Minibinder substitutions against a beta-hydroxyacyl-ACP dehydratase

The starting design is a 63-residue minibinder with three helices. It sits against a largely loop-built surface of a Planctomycetota beta-hydroxyacyl-ACP dehydratase, shown here as what may be a single domain. All structures and binding changes are a computational model's predictions, not observations.

Target: MSVAPSPSRASSELANNGAGSANASARREARRLLFDISAIDLSGRMGSRTEIERFNPHRGQMAMLDAIVWHLPNFTKGIGVKHVRDDEFWVAGHFPDRPMMPGVLMVECGAQLASYLFNIRFPETRIAAFIRLEDCTFRASVEPGNDFYLLAKEIKFSPKRFVSDIQGLVNGKIAFEARITGIAL

Starting design: MELSEEELSRAGILKNTPEGWAAFLRAMRRFIREELADASPERRARFEEILRRYERRYREMLR

Structure prediction before any mutation:
Amino acid sequence: MSVAPSPSRASSELANNGAGSANASARREARRLLFDISAIDLSGRMGSRTEIERFNPHRGQMAMLDAIVWHLPNFTKGIGVKHVRDDEFWVAGHFPDRPMMPGVLMVECGAQLASYLFNIRFPETRIAAFIRLEDCTFRASVEPGNDFYLLAKEIKFSPKRFVSDIQGLVNGKIAFEARITGIAL
Amino acid sequence: MELSEEELSRAGILKNTPEGWAAFLRAMRRFIREELADASPERRARFEEILRRYERRYREMLR
């Protein structure tokens, strides 16, 4: 899966004040986010990879998230981060001499965030099977060296099923967005 | 009853500082007390466990 590439800027943030074309574009993009993140410290780490693995079953190269940045006390919204490395398993092959994160792995990152927000609310970790993907759009490329932030917003929740909206952000832009459904096995 | 985004933002970990953590813990204690009062003992115990882990991290931060 590929999307139209955008120039990557390491360590970019959405918060940029001022009256200019770049500032107007950043404010436009901020209005398209699932929720307002302007007051949230994106350097925050509410959950480490070890804590993510406590509540999610993903391991090894498939454990995509590096941290949970922030979440509401009731877990209905959350932010995760993946620091995209030069040694990711897909880099050599997708594509030779032009590494770009596969779109399906962008979605997987968002799904793991939604799964974390779901699973942490139950006594035992279960596999939350990804059973539906809707309204998926890819808008920017993600490359090694990028910090890839995931947003999740709960739409529906029950003991065995959740529906969440997810977005991935890179360099202050939405790289993808989708709605997903998971069911606990 | 779900807390508003403003209420949670005021009390959430918006700044990664001792004050931000303290506000988040207060918001989580309030959520458990008010919104989970009639929840099953199992559900309340789960959120109380999560709260205890965050309280431990907060205390370690203050050392």

The binder's first helix touches target L72 and K77, and the loop after it runs along target A39 to M46. Helix 2 rests on target M46, H71, P73 and N74. Helix 3 stretches from target I120 to P123, across F75, to H71 and M46. Each candidate is made from the reference, the best design so far, and compared with it.

1. The R46Q variant is predicted to be less able to bind the target. In helix 3, R46 lies against target F55, R121, F122 and P123 and hydrogen-bonds to the backbone of I120 and F122. The candidate has no reliable pose, but glutamine, shorter and neutral, probably cannot match arginine's reach to that backbone. R46 stays.

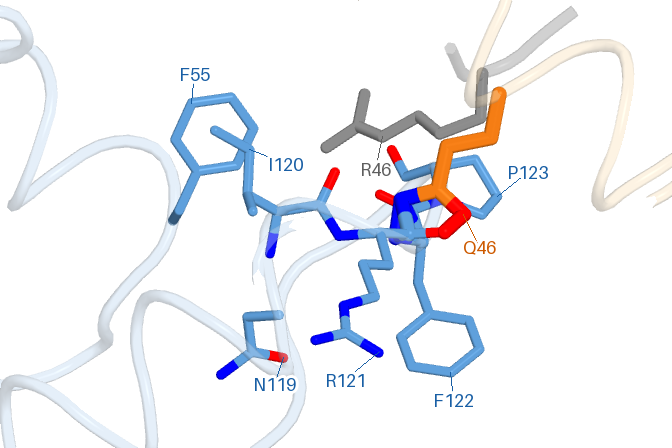
R46Q near target F55 and N119 to P123, with the old side chain gray, the new one orange and target residues blue. In every panel, a dashed line is a polar contact in that particular model; some don't hold up in repeat predictions, and the text doesn't count them.

2. As a result of I50L, predicted affinity increases. Both side chains at this helix 3 position pack against target F75 and I120, a hydrophobic pair suited to either. Binder R57 also loses its salt bridge to target E51, so the contacts do not explain the gain. This candidate becomes the reference.

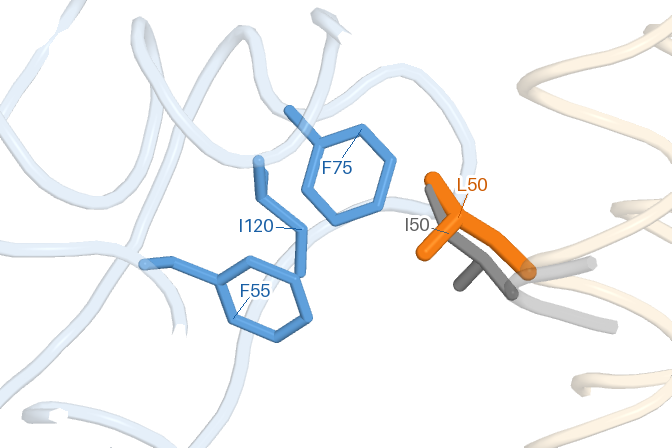
I50L with target F55, F75 and I120.

3. If Y54T goes ahead, the reference is expected to be much the better binder. Y54, in helix 3, both packs against target H71 and hydrogen-bonds to it. Threonine retains a hydroxyl but holds it close to the backbone, probably too far from the histidine. The candidate cannot be placed with confidence, and Y54 is kept.

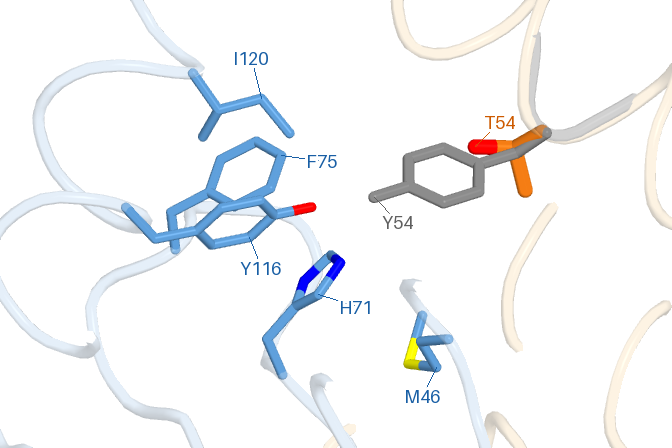
Y54T overlaid on the reference pose, with target M46, H71, F75, Y116 and I120.

4. Assuming the binder acquires L50A, the modelled complex is far less stable. Leucine covers target F75 and I120, whereas alanine offers only a methyl group. No dependable pose emerges, which suggests that this patch needs a sizeable hydrophobic partner. The reference is unchanged.

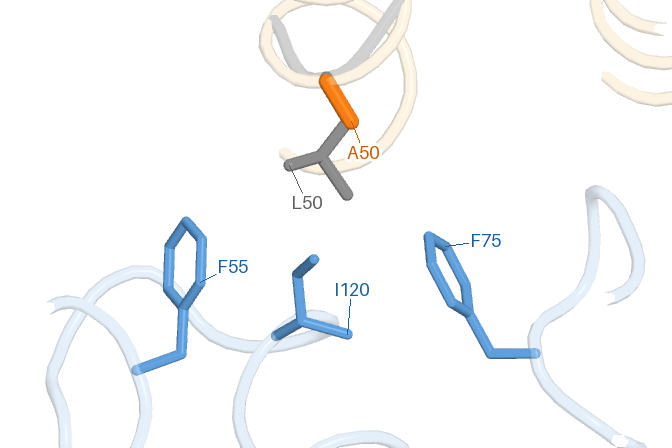
L50A overlaid on the reference pose, with target F55, F75 and I120.

5. With L14F in place, predicted binding rises. In the binder's loop, L14 touches target A39 and pairs its backbone with that of D41. F14 keeps the pairing, extends it to A39 and packs against target M46 and W70. Binder N16 gains contact with target D41 and a hydrogen bond to the S43 backbone, while binder L8 leaves target L72. The broad ring probably fits the methionine and tryptophan better and steadies the loop. L14F is carried forward.

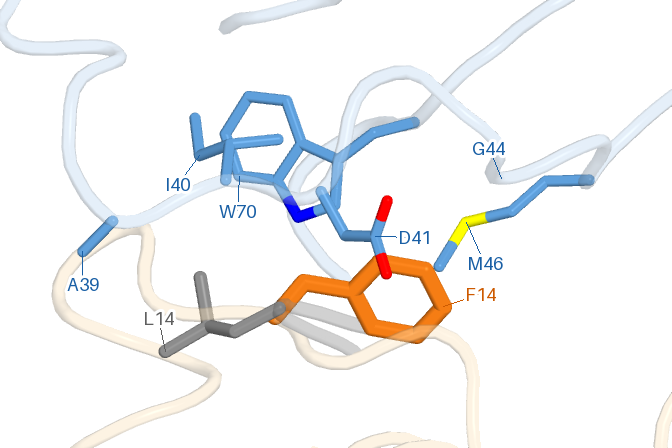
L14F with target A39, I40, D41, G44, M46 and W70.

6. The binder bearing F24L and F31Y falls far short of the reference in the prediction. In helix 2, F24 spans target M46, H71 and P73, while F31 touches N74. Leucine removes a ring and tyrosine adds a polar hydroxyl, but the pose is uncertain and the two effects cannot be separated. Neither substitution is kept.

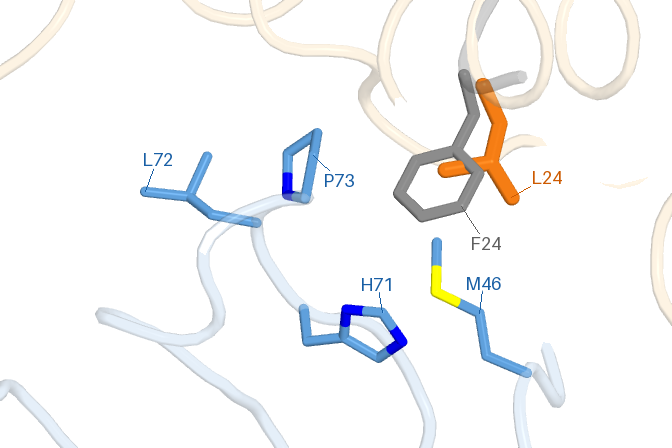
F24L with target M46, H71, L72 and P73.

7. The variant with G12T and L50I is predicted to be better able to bind the target. In the loop, G12 only grazes target A39, I40, W70 and L72, whereas T12 packs against W70. I50 meets target F75 and I120 just as leucine does, and binder F31 gains contact with target P73. Threonine's added surface against the tryptophan is a plausible cause, though neither substitution is tested alone on this reference. Both are carried forward.

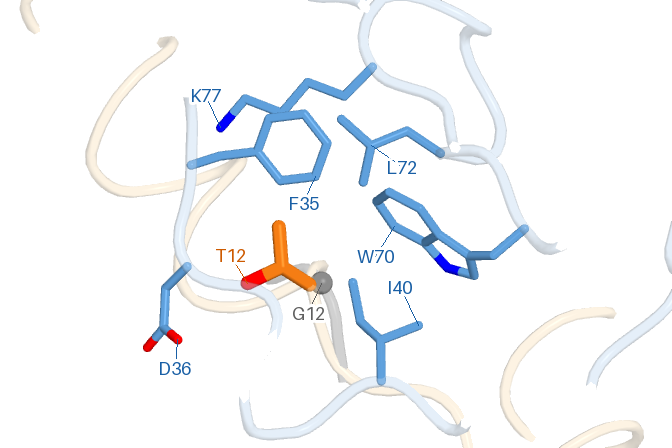
G12T with target F35, D36, I40, W70, L72 and K77.

8. As a result of F24Q and R57S, computed affinity decreases sharply. Q24 still touches target M46 and hydrogen-bonds to the H71 backbone, but lacks the ring's packing on H71 and P73. In helix 3, R57 lies against target M46 and bonds to its backbone, while S57 makes no lasting contact. Binder T12 picks up target I40, but binder I13 and R46 lose target A39 and R121, respectively. Either substitution could be responsible, and both are dropped.

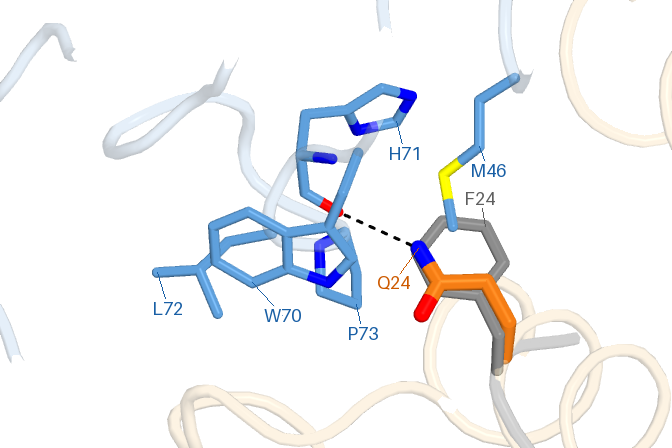
F24Q with target M46 and W70 to P73.

9. If A27V goes ahead, the reference is expected to outperform it by a wide margin. A27, in helix 2, hardly reaches target P73. Valine packs against it, but binder F31 loses that same proline and binder N16 loses its hydrogen bonds to target S43. The branched side chain may nudge the binder out of position, costing more than it adds. Alanine stays.

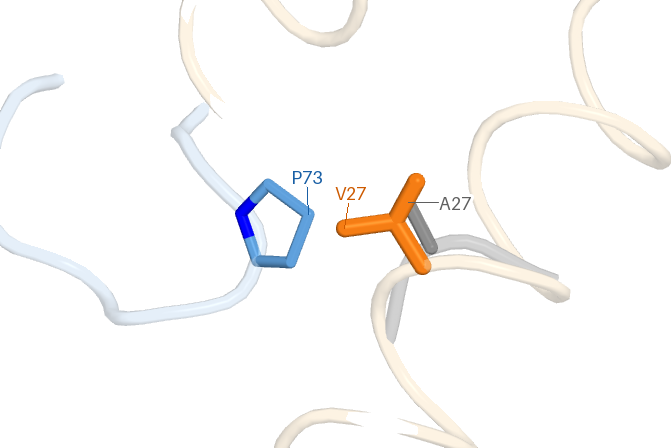
A27V with target P73.

10. Assuming the binder acquires Y54N, the complex is predicted to be much less stable. Asparagine can form hydrogen bonds, but it lacks the length and ring that tyrosine brings to target H71. With no trustworthy pose here or for threonine, polarity alone seems insufficient. The substitution is discarded.

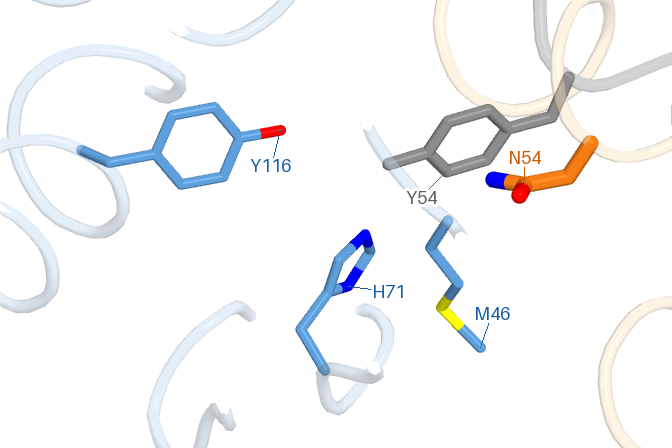
Y54N with target M46, H71 and Y116.

11. With N16L in place, modelled binding falls steeply. N16, in the loop, touches target D41 and G44, bonds through its backbone to D41, and hydrogen-bonds to both the side chain and backbone of S43. Leucine is similar in size, but its side chain cannot hydrogen-bond, which likely matters on this polar stretch. The candidate's placement is unresolved, and N16 is retained.

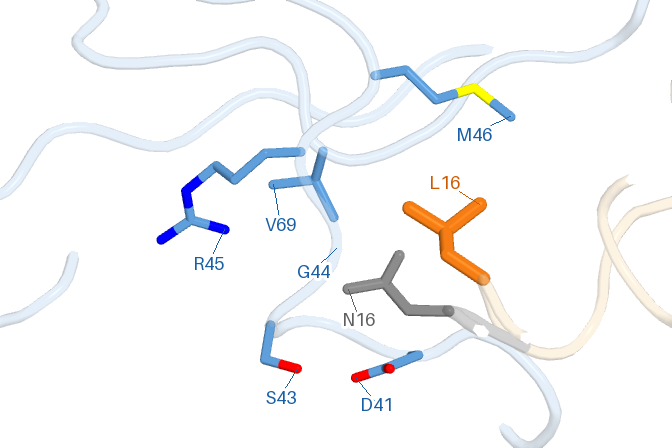
N16L with target D41, S43 to M46 and V69.

12. The binder bearing I13L is predicted to perform far worse than the reference. I13 packs against target A39, which leucine only brushes. Binder F14 loses its backbone bond to A39, and binder N16 its bonds to target S43. Isoleucine's branch near the backbone may help hold the loop in the extended shape these bonds need. I13 stays.

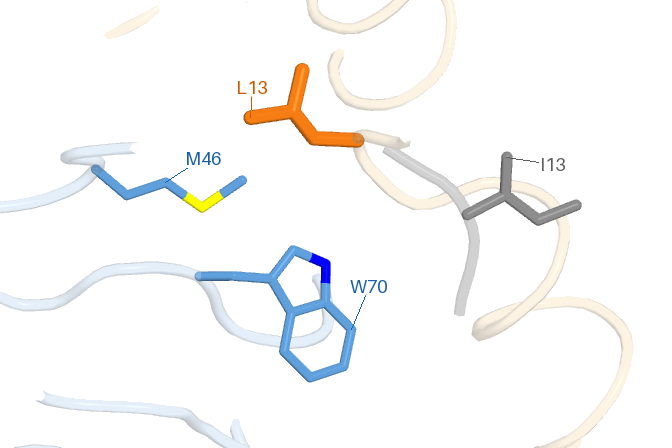
I13L with the reference overlaid on the candidate's pose, showing target M46 and W70.

13. The F31L variant is expected to be much less able to bind the target. Leucine touches target P73 and N74, as phenylalanine does, so the local partners do not account for the drop. Elsewhere, binder M28 loses target F75 and binder N16 loses its bonds to target S43, hinting that the ring helps seat the whole binder. F31 is kept.

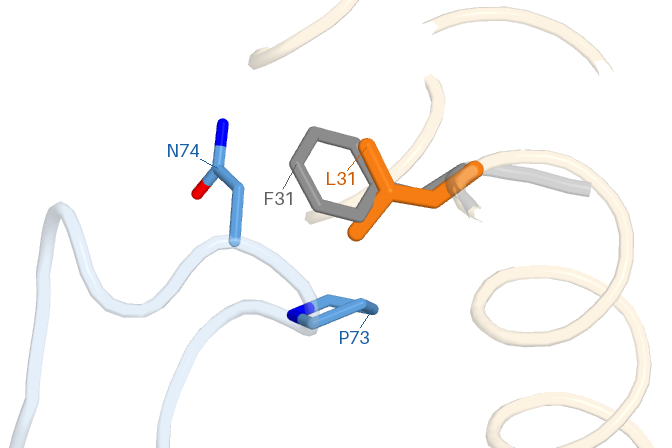
F31L with target P73 and N74.

14. As a result of Y54V, predicted affinity decreases greatly. Valine is hydrophobic but short, and it cannot replace tyrosine's hydrogen bond to target H71. Again no pose is convincing. Taken with threonine and asparagine, this points to a need for tyrosine's reach, perhaps with both its ring and hydroxyl. The reference stands.

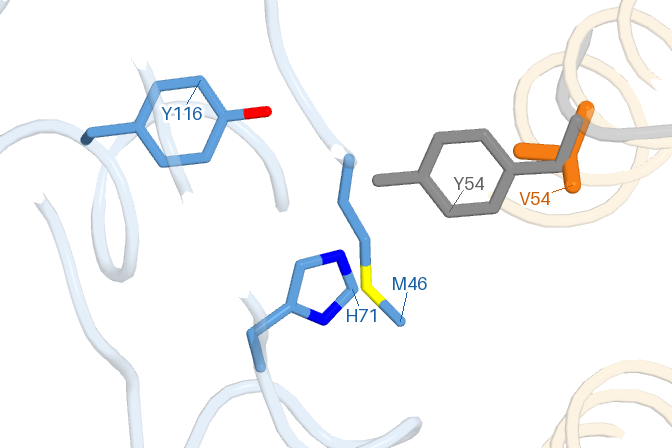
Y54V overlaid on the reference pose, with target M46, H71 and Y116.

15. If F14L goes ahead, the reference remains by far the better predicted binder. Leucine keeps the contact with target W70, but loses M46 and the backbone pairing with A39 and D41. Binder I13 slips off target A39, and binder N16 loses its packing on target D41 and its bond to the S43 backbone. This agrees with candidate 5, where the ring also appears to anchor the loop. F14 stays.

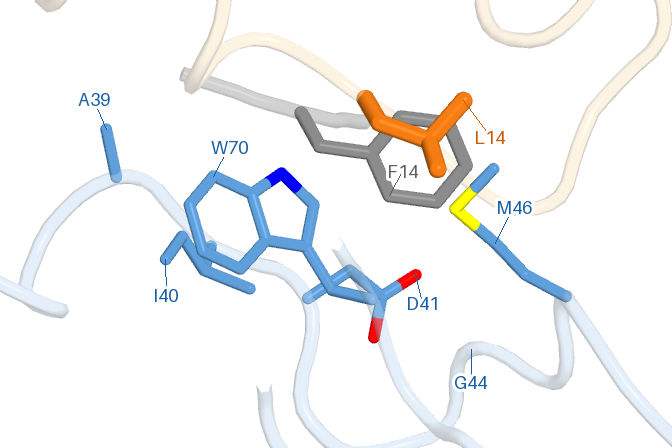
F14L with target A39, I40, D41, G44, M46 and W70.

16. Assuming the binder acquires F14K, the computed complex is far less stable. Lysine touches target A39 and keeps the backbone bond to D41, but gives up the one to A39 and the packing on M46 and W70. Binder I13 shifts from target A39 to M46, and binder N16 loosens as in candidate 15. A flexible, charged chain seems a poor replacement for a ring on this hydrophobic surface. The substitution is not adopted.

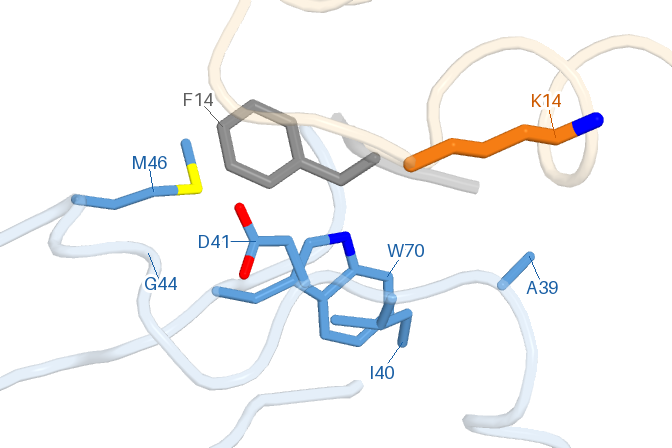
F14K with target A39, I40, D41, G44, M46 and W70.

The best design overall is candidate 7, which differs from the start by G12T and L14F, position 50 having returned to isoleucine. It has a confidently modelled interface and is predicted to bind far better than the starting design.

Final design: MELSEEELSRATIFKNTPEGWAAFLRAMRRFIREELADASPERRARFEEILRRYERRYREMLR

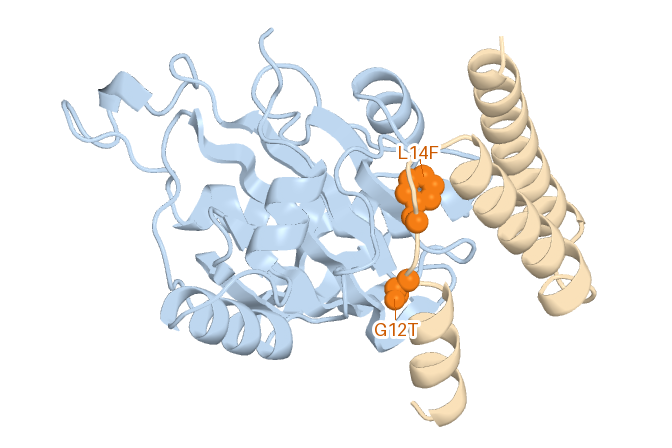
The final complex, with the target pale blue, the binder pale orange and the side chains that differ from the start as orange spheres.

Against this target, the predictions favor a binder loop that pairs its backbone with target A39 and D41. That loop does best with phenylalanine at 14 against target M46 and W70, isoleucine at 13, and asparagine at 16 bonding to target S43. Threonine at 12 probably helps, though its evidence comes from a paired change.

In helix 2, they favor phenylalanine at 31 and a small residue at 27 beside target P73. Helix 3 calls for arginine at 46 to reach the backbone of target I120 and F122, isoleucine or leucine at 50 over target F75 and I120, and tyrosine at 54 against target H71. Binder F24 and R57 also look worth keeping, but neither is changed alone.

The predictions disfavor shortening the helix 3 anchors, replacing the interface rings with aliphatic or polar side chains, and putting leucine at 13 or 16. Extra bulk at 27 is also best avoided, since its new contact comes with losses elsewhere on the interface.